# Tuning a minibinder against a DUF4406 domain protein

A lone tryptophan sits among arginines, tyrosines and aliphatic side chains on a helix of the site considered here. The target is a DUF4406 domain-containing protein from Megasphaera, and its sequence may represent just one domain.

Target sequence: MLMVYVSHPWGGKRGNEINADEETTKLQLDYDDVVFVSPIHAIRTGGYNKVDYVDGLAYAIELMRRCDIVYVAPGWRESTGCRAEVEEARRKNIPIVTNRQQLEEQLERTCELTSKMYYQPIRRQYVWNLLEEIGGYHA

Starting binder, a helical minibinder of 68 residues: SAREDRLARLEARLAQRMAEYRDPAASPEERDDLERRMYQLVIMLLRASGGNVPYVVPLLRQVDAAVQ

Folding the sequences together gives this model.
């Protein structure tokens, strides 16, 4: 499954936290064939100022590096954390999308990180082998 | 439902990629990219359908026919 990191303005603000949770939840329900990852859900230390901002951002970036795509929510340009995540995604050549139309186009173009480890292109033979494995179908 | 809407959008994308692949104006590089994207869309349809192989097989056969 493709993994999408959700970069959303947060800054320890409750309104941003609620909006980030709602957007991530909507995306996950609307794209049940994709996994959405939010640092707000995965890293529970930043919302209460329990860790240094720099360390919290480093944890979030490490999570983002393991995702296939970065989805950037509205208002990201005004967020220091989102700008840092976007800069790092660019340095690592992780695709960045800013809306659902871009997301759907990018989902079709992006290879799964785990598929690179199999040394097999996603072509006819791979797909037929997968169908045979699941349901015993043959070409 | 959200699942049905997602499947409909994926099928529409697949149909559009097959039409683009058949366009004689497509370059060799575009045709290679379109072929890869069509097989990717089949995998996405398999996942979005909850692993419904009988649903996916006719779509995969259409892709095979388009790229031959």
């Amino acid at each position: 499954m493709l993994m999408v990191y959700v970069s959303h303005p947060w800054g320890g603000k409750r309104g941003n936290e609620i909006n980030a949770d709602e957007e991530t939840t909507k995306l996950q329900l609307d794209y049940d064939d994709v996994v959405f990852v939010s640092p707000i859900h995965a890293i529970r230390t930043g919302g209460y100022n329990k860790v240094d901002y720099v360390d919290g951002l480093a944890y979030a970036i490490e999570l983002m590096r393991r995702c296939d795509i970065v989805y950037v929510a509205p208002g990201w340009r005004e967020s220091t954390g989102c700008r840092a995540e976007v800069e790092e995604a660019r340095r690592k050549n992780i695709p960045i999308v800013t809306n659902r139309q871009q997301l759907e186009e990018q989902l079709e173009r992006t290879c799964e990180l785990t598929s690179k480890m199999y040394y097999q292109p996603i072509r006819r033979q791979y797909v037929w082998n997968l169908l045979e494995e699941i349901g015993g179908y043959h070409a | 439902s959200a699942r049905e809407d997602r499947l409909a959008r994926l099928e529409a994308r697949l149909a559009q990629r097959m039409a683009e692949y058949r366009d004689p104006a497509a370059s060799p590089e575009e045709r290679d990219d379109l072929e890869r994207r069509m097989y990717q869309l089949v995998i996405m349809l398999l996942r979005a359908s909850g692993g419904n192989v009988p649903y996916v097989v006719p779509l995969l056969r259409q892709v095979d026919a388009a790229v031959q």

All structures and changes in binding described here were predicted by computation, and none was observed experimentally. Each design added mutations to the reference, meaning the best binder up to that point. The first reference was the starting binder, which could not be placed on the target with confidence.

## 1. Positions 6, 32 and 40

The combination p.Arg6Ser/p.Asp32Glu/p.Gln40Glu scored below the reference. It removed a positive charge from binder helix 1, while helix 2 received a longer acid and an additional negative charge. Neither version had a reliable pose, so contacts could not explain the drop.

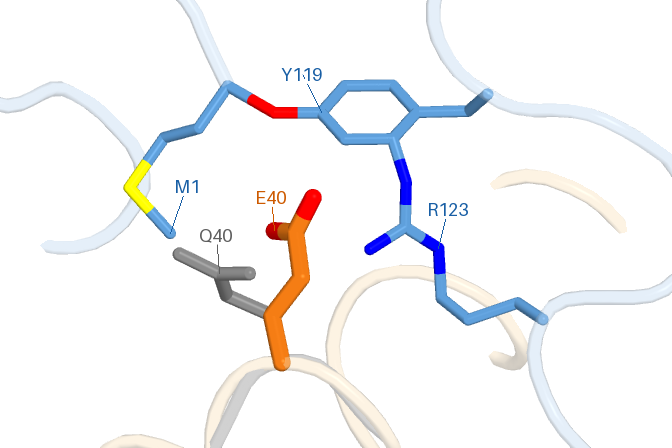
The p.Gln40Glu site near target Met1, Tyr119 and Arg123, with the old binder laid onto the new pose; in close-ups the old side chain is gray, the new one orange and the target blue. Here and below, any dashes link polar atoms that lie close in one sampled model; the text counts only contacts that most of the models share.

## 2. Positions 40 and 47

With p.Gln40Ala/p.Arg47Gln, the design scored above the reference. A defined pose emerged, in which binder Ala40 nestled against target Cys111 and Ile122, and binder Gln47 hydrogen-bonded to the backbone of target Asp33. A smaller side chain and a neutral amide may have let helix 2 approach more closely, although their contributions could not be separated. Both mutations were carried forward in the new reference.

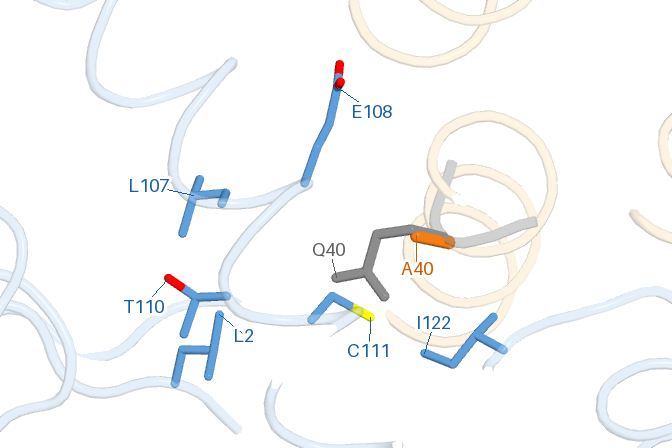
The p.Gln40Ala site with target residues including Glu108, Cys111 and Ile122.

## 3. Positions 17, 35 and 48

Next, p.Arg17Met/p.Glu35Ala/p.Ala48Leu scored below the reference. Binder Arg17 and Glu35 had formed salt bridges with target Glu108 and Arg123, respectively, and binder Ala48 had rested against target Asp33. The replacements removed both charges and added greasy bulk where an acid had been adjacent. Any of these changes might explain why the pose became uncertain.

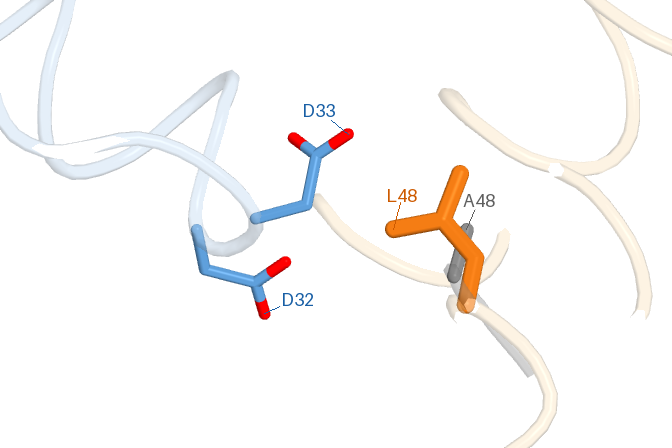
The p.Ala48Leu site beside target Asp32 and Asp33.

## 4. Positions 17, 46 and 61

The design carrying p.Arg17Tyr/p.Leu46His/p.Arg61Lys scored below the reference. Binder Leu46 had met target Leu130 and Leu131, a hydrophobic patch that probably suited polar histidine less well. Tyrosine could not reproduce the salt bridge to target Glu108, and lysine lacked the flat guanidinium of the arginine that had lain against target Trp128. No dependable pose remained to test these ideas.

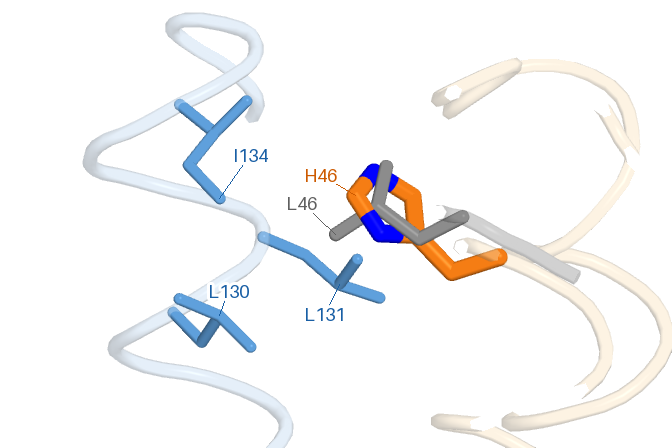
The p.Leu46His site with target Leu130, Leu131 and Ile134.

## 5. Positions 23 and 36

The pair p.Asp23Ser/p.Arg36Glu scored about level with the reference. Binder loop position 23 made no lasting target contact in either form. Binder Arg36 had paired with target Glu112 but lay near the like charges of target Lys116 and Arg123. Glu36 instead paired with Arg123 and touched target Ile122.

Binder Asp32 and Glu35 also gained contacts with target Arg123, and binder Asp33 paired with target Arg109, while binder Val53 left target Leu131. Gains and losses apparently cancelled, and the reference was unchanged.

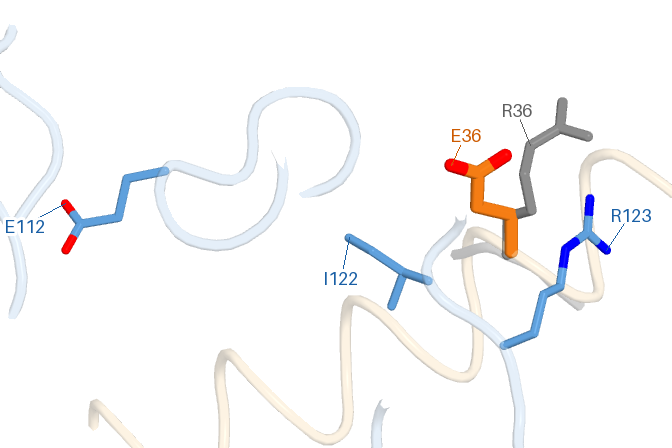
The p.Arg36Glu site among target Glu112, Ile122 and Arg123.

## 6. Positions 2, 9 and 47

Introducing p.Ala2Val/p.Arg9Val/p.Gln47Met gave a design that scored far below the reference. Binder Ala2 had only grazed target Leu29 and Asp30, but Arg9 had paired with target Glu104, and Gln47 had bonded to the target backbone. Valine and methionine could not replace those polar links, which may be why the binder no longer had a clear placement.

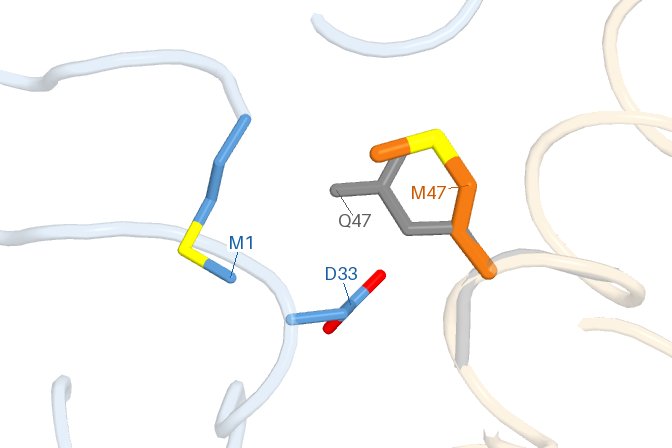
The p.Gln47Met site near target Met1 and Asp33, with the variant laid onto the earlier pose.

## 7. Positions 9 and 33

The mutations p.Arg9Ala/p.Asp33Asn scored far below the reference. Binder Asp33 had sat near target Glu112, so an amide might have eased repulsion. Alanine, however, removed the salt bridge from binder position 9 to target Glu104. Any relief was apparently outweighed, and the pose was unresolved.

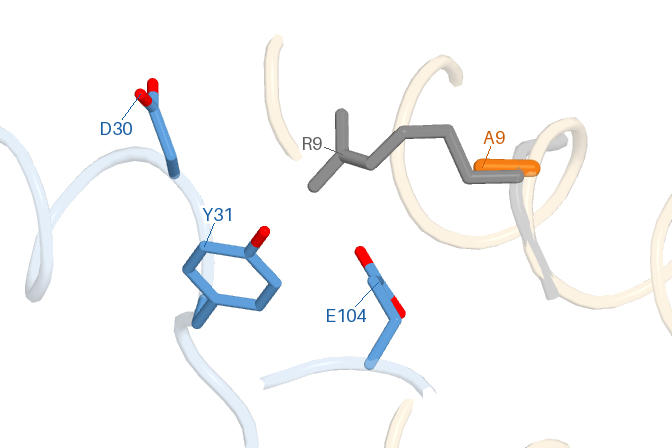
The p.Arg9Ala site with target Asp30, Tyr31 and Glu104.

## 8. Positions 13, 17 and 61

Together, p.Arg13Leu/p.Arg17Lys/p.Arg61Glu scored far below the reference. Binder Arg13 had lain along target Glu104 and Glu105 and, like Arg17, paired with target Glu108. Leucine offered these acids no charge, while lysine kept the charge with a shorter reach. Glutamate also replaced the arginine against target Trp128. With no trustworthy pose, the loss could not be assigned to one mutation.

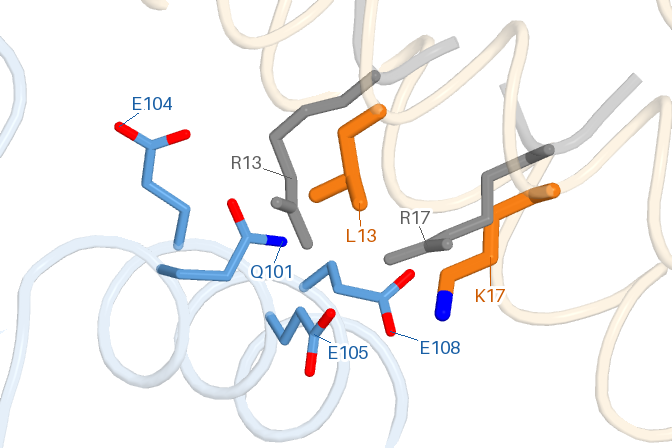
The p.Arg13Leu and p.Arg17Lys sites with target Gln101, Glu104, Glu105 and Glu108.

## 9. Positions 3, 39 and 61

The set p.Arg3Asn/p.Tyr39Gln/p.Arg61Asp scored below the reference. The ring of binder Tyr39 had spanned target Ile122, Arg123, Arg124 and Val127, a surface that glutamine would probably cover less well. The two binder arginines had supplied a salt bridge to target Asp32 and packing against target Trp128. The variant's own contacts were uncertain.

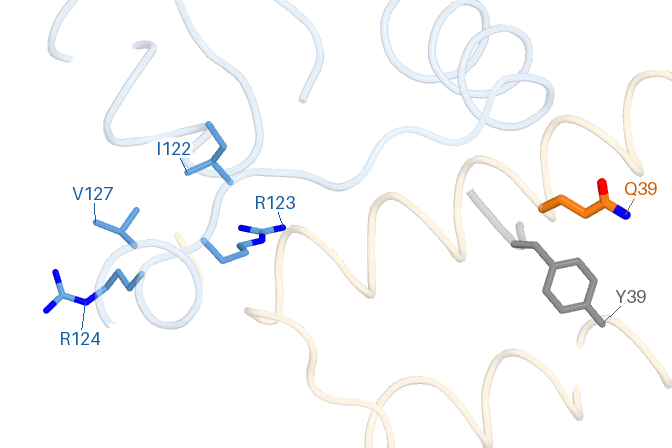
The p.Tyr39Gln site with target Ile122, Arg123, Arg124 and Val127.

## 10. Positions 33, 40 and 41

With p.Asp33Gly/p.Ala40Ile/p.Leu41Phe, the binder scored below the reference. Glycine removed an acid near target Glu112, but it tends to weaken helices. The other mutations added bulk where binder Ala40 had met target Cys111 and Ile122, and where binder Leu41 had met target Glu108. Crowding was plausible, though no firm pose confirmed it.

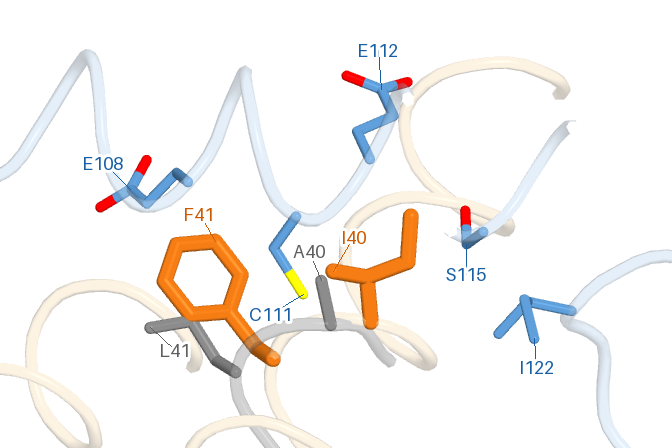
The p.Ala40Ile and p.Leu41Phe sites with target Glu108, Cys111, Glu112, Ser115 and Ile122.

## 11. Positions 13, 36 and 61

The trio p.Arg13Thr/p.Arg36Val/p.Arg61Tyr scored below the reference. These binder arginines had paired with target Glu108, paired with target Glu112 and leaned on target Trp128, respectively. Threonine and valine were uncharged and, being branched near the backbone, less suited to helices. The pose lost definition, leaving the effect of the tyrosine unknown.

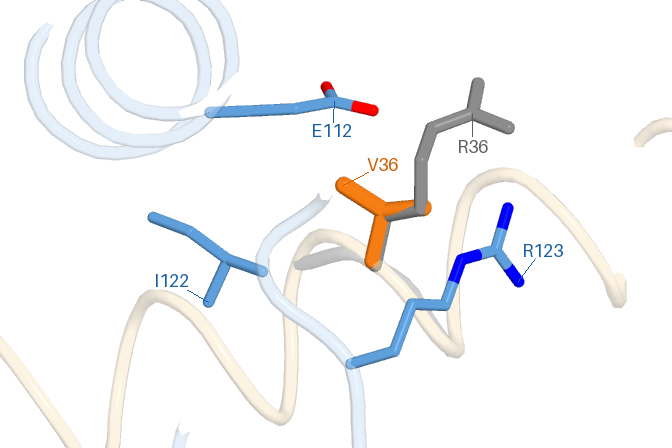
The p.Arg36Val site near target Glu112, Ile122 and Arg123, with the variant laid onto the earlier pose.

## 12. Positions 9 and 68

The design with p.Arg9Phe/p.Gln68Ser scored below the reference and could not be placed reliably. The binder's terminal Gln68 had merely brushed target Arg124, so the likelier cost was losing the salt bridge between binder Arg9 and target Glu104. Valine, alanine and phenylalanine at position 9 had all accompanied declines, though never as single mutations.

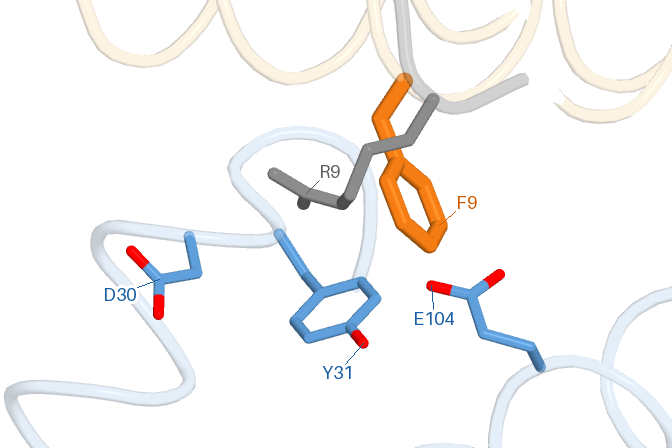
The p.Arg9Phe site beside target Asp30, Tyr31 and Glu104.

## 13. Positions 21, 23 and 36

The combination p.Tyr21Phe/p.Asp23Ser/p.Arg36Glu scored far above the reference. The pose shifted, and binder Glu36, replacing an arginine that had sat near positive target residues, hydrogen-bonded to the backbone of target Met1 and Ile122. It also packed against both residues and target Pro121.

Binder Asp32 gained a backbone hydrogen bond with target Arg123, binder Glu35 packed against that arginine, and binder Ala40 now met target Met1. Binder Arg3 and Arg6 left target Tyr31, Asp32 and Asp33 and paired with target Asp21.

Only p.Tyr21Phe distinguished this design from design 5, so removing one hydroxyl made the difference in this background. Neither ring at binder position 21 touched the target steadily, which suggested an indirect effect, perhaps on the binder's own helix packing. All three mutations entered the new reference.

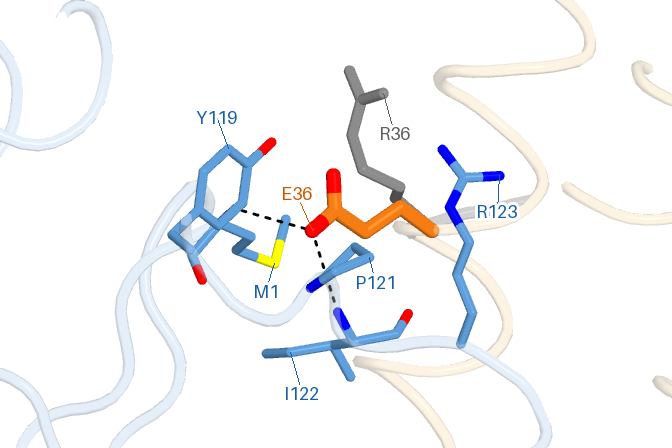
The p.Arg36Glu site with target Met1, Tyr119, Pro121, Ile122 and Arg123, with the old binder laid onto the new pose.

## 14. Positions 35, 37 and 57

Adding p.Glu35Met/p.Arg37His/p.Val57Leu produced a design that scored far below the reference. Binder Glu35 and Arg37 had formed salt bridges with target Arg123 and Asp33, which methionine and a mostly neutral histidine were unlikely to replace. Leucine also enlarged binder position 57, which had packed against target Tyr137. No convincing pose was found.

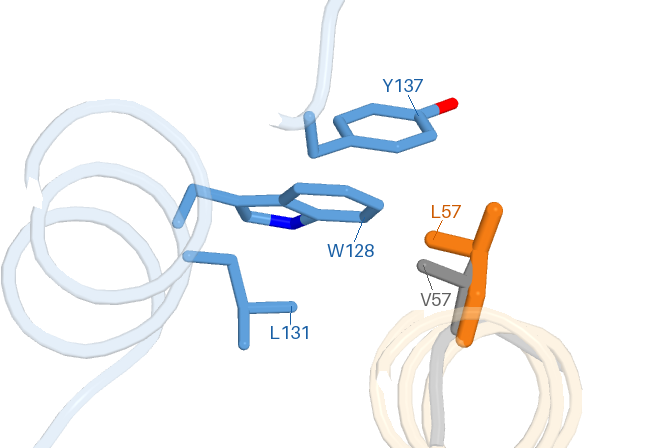
The p.Val57Leu site near target Trp128, Leu131 and Tyr137, with the variant laid onto the earlier pose.

## 15. Positions 25, 36 and 60

The mutations p.Ala25Asn/p.Glu36Phe/p.Leu60Val scored far below the reference. Binder loop position 25 still had no steady target contact. Phe36 touched target Ile122 but could not make glutamate's hydrogen bonds, and binder Val60 kept target Trp128 while trading Val127 for Leu131.

The pose moved, and binder Ala40, Val42 and Ile43 lost target Met1, Val127 and Met3, respectively. Renewed salt bridges from binder Arg6 and Arg9 to target Asp33 and Glu104 apparently did not compensate.

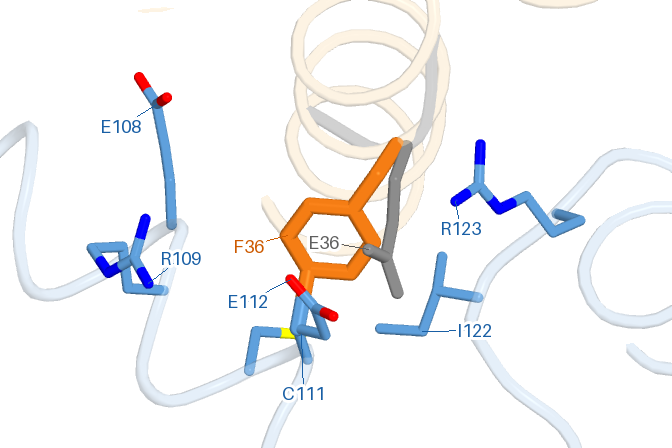
The p.Glu36Phe site with target residues including Glu112, Ile122 and Arg123, with the old binder laid onto the new pose.

## 16. Positions 37 and 61

The pair p.Arg37Lys/p.Arg61Tyr scored far below the reference. Binder Arg37 had packed on target Met1 and paired with target Asp33, while binder Arg61 had lain against target Trp128 and hydrogen-bonded to target Tyr137. Lysine preserved charge and tyrosine offered a flat face, yet the pose became uncertain. Arginine's reach and geometry may have mattered at either position.

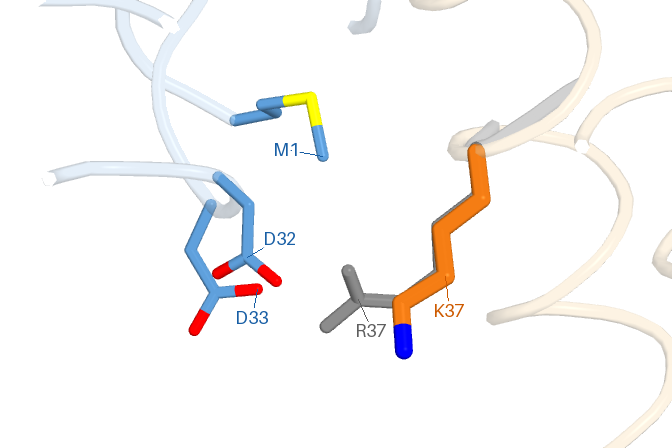
The p.Arg37Lys site near target Met1, Asp32 and Asp33, with the variant laid onto the earlier pose.

## 17. Positions 35 and 40

With p.Glu35Lys/p.Ala40Lys, the design scored far below the reference. The first mutation reversed the charge that had paired with target Arg123, and the second put a long, charged chain where alanine had fitted against target Met1. Repulsion and crowding were both plausible reasons for the lack of a clear pose.

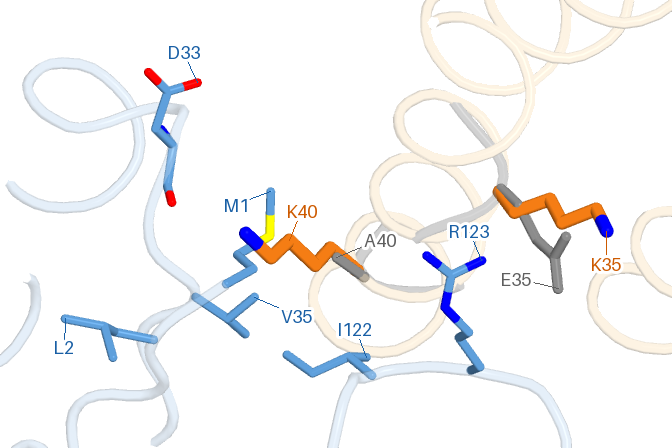
The p.Glu35Lys and p.Ala40Lys sites near target Met1, Asp33, Ile122 and Arg123, with the variant laid onto the earlier pose.

## 18. Positions 21 and 36

The design carrying p.Phe21Tyr/p.Glu36Phe scored far below the reference. Binder position 21 again made no stable target contact, while Phe36 retained only target Ile122 and lost the backbone hydrogen bonds. Much as in design 15, helix 1 regained salt bridges to target Asp33 and Glu104, while binder Glu35, Ala40 and Ile43 lost packing on target Arg123, Met1 and Met3. The shared shift pointed to Phe36, although the restored hydroxyl may also have contributed.

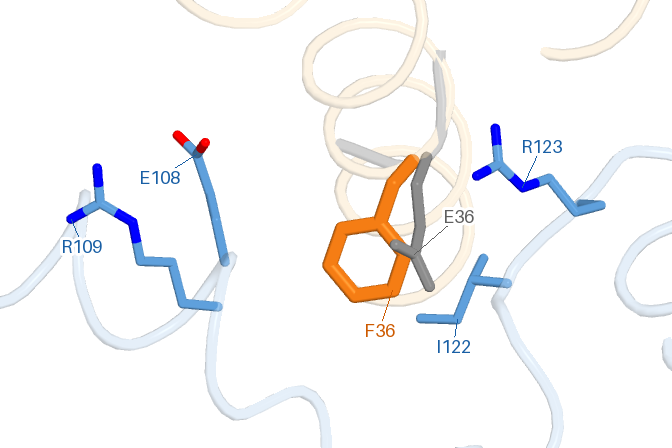
The p.Glu36Phe site with target Glu108, Arg109, Ile122 and Arg123, with the old binder laid onto the new pose.

## What the predictions favor

Design 13 was the best overall. It carried p.Tyr21Phe/p.Asp23Ser/p.Arg36Glu/p.Gln40Ala/p.Arg47Gln, scored far above the starting binder and had a confidently predicted interface.

Final binder: SAREDRLARLEARLAQRMAEFRSPAASPEERDDLEERMYALVIMLLQASGGNVPYVVPLLRQVDAAVQ

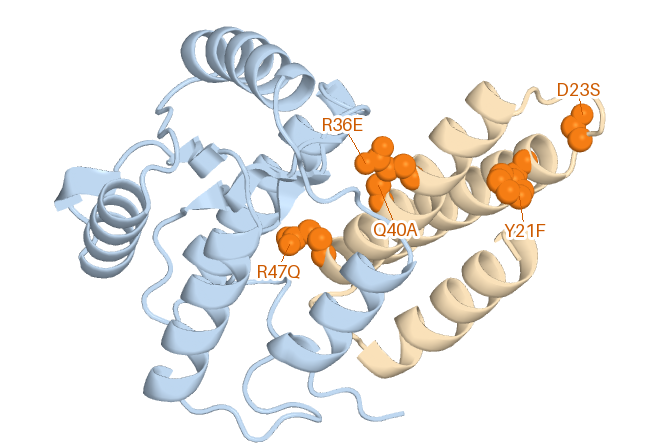
The final complex, with the target pale blue, the binder pale orange and side chains that differ from the start shown as orange spheres.

The predictions favored an acidic start to binder helix 2, with Asp32 and Glu35 pairing with target Arg123, and Glu36 bonding to the backbone of target Met1 and Ile122. Next came arginine at 37 for target Asp33 and a small residue at 40 against target Met1. A neutral amide at 47 hydrogen-bonded to target Ser38. Away from the interface, phenylalanine was preferred at binder position 21.

The modelled hydrophobic center used binder Tyr39, Val42, Ile43, Leu46 and Leu60 to cover target Met3, Val35, Val127, Trp128, Leu130 and Leu131. On helix 3, binder Val53 and Val57 met target Tyr137, Arg61 engaged Trp128 and Tyr137, and Asp64 paired with target Arg124. Binder Arg3 and Arg6 added salt bridges to target Asp21.

The predictions argued against bulk at binder position 40, a hydrophobic residue at 36, loss of the acid at 35, polar replacements at 39 or 46, and replacing the arginines at 37 or 61. Because these mutations were tried in combinations, each individual preference remained an inference.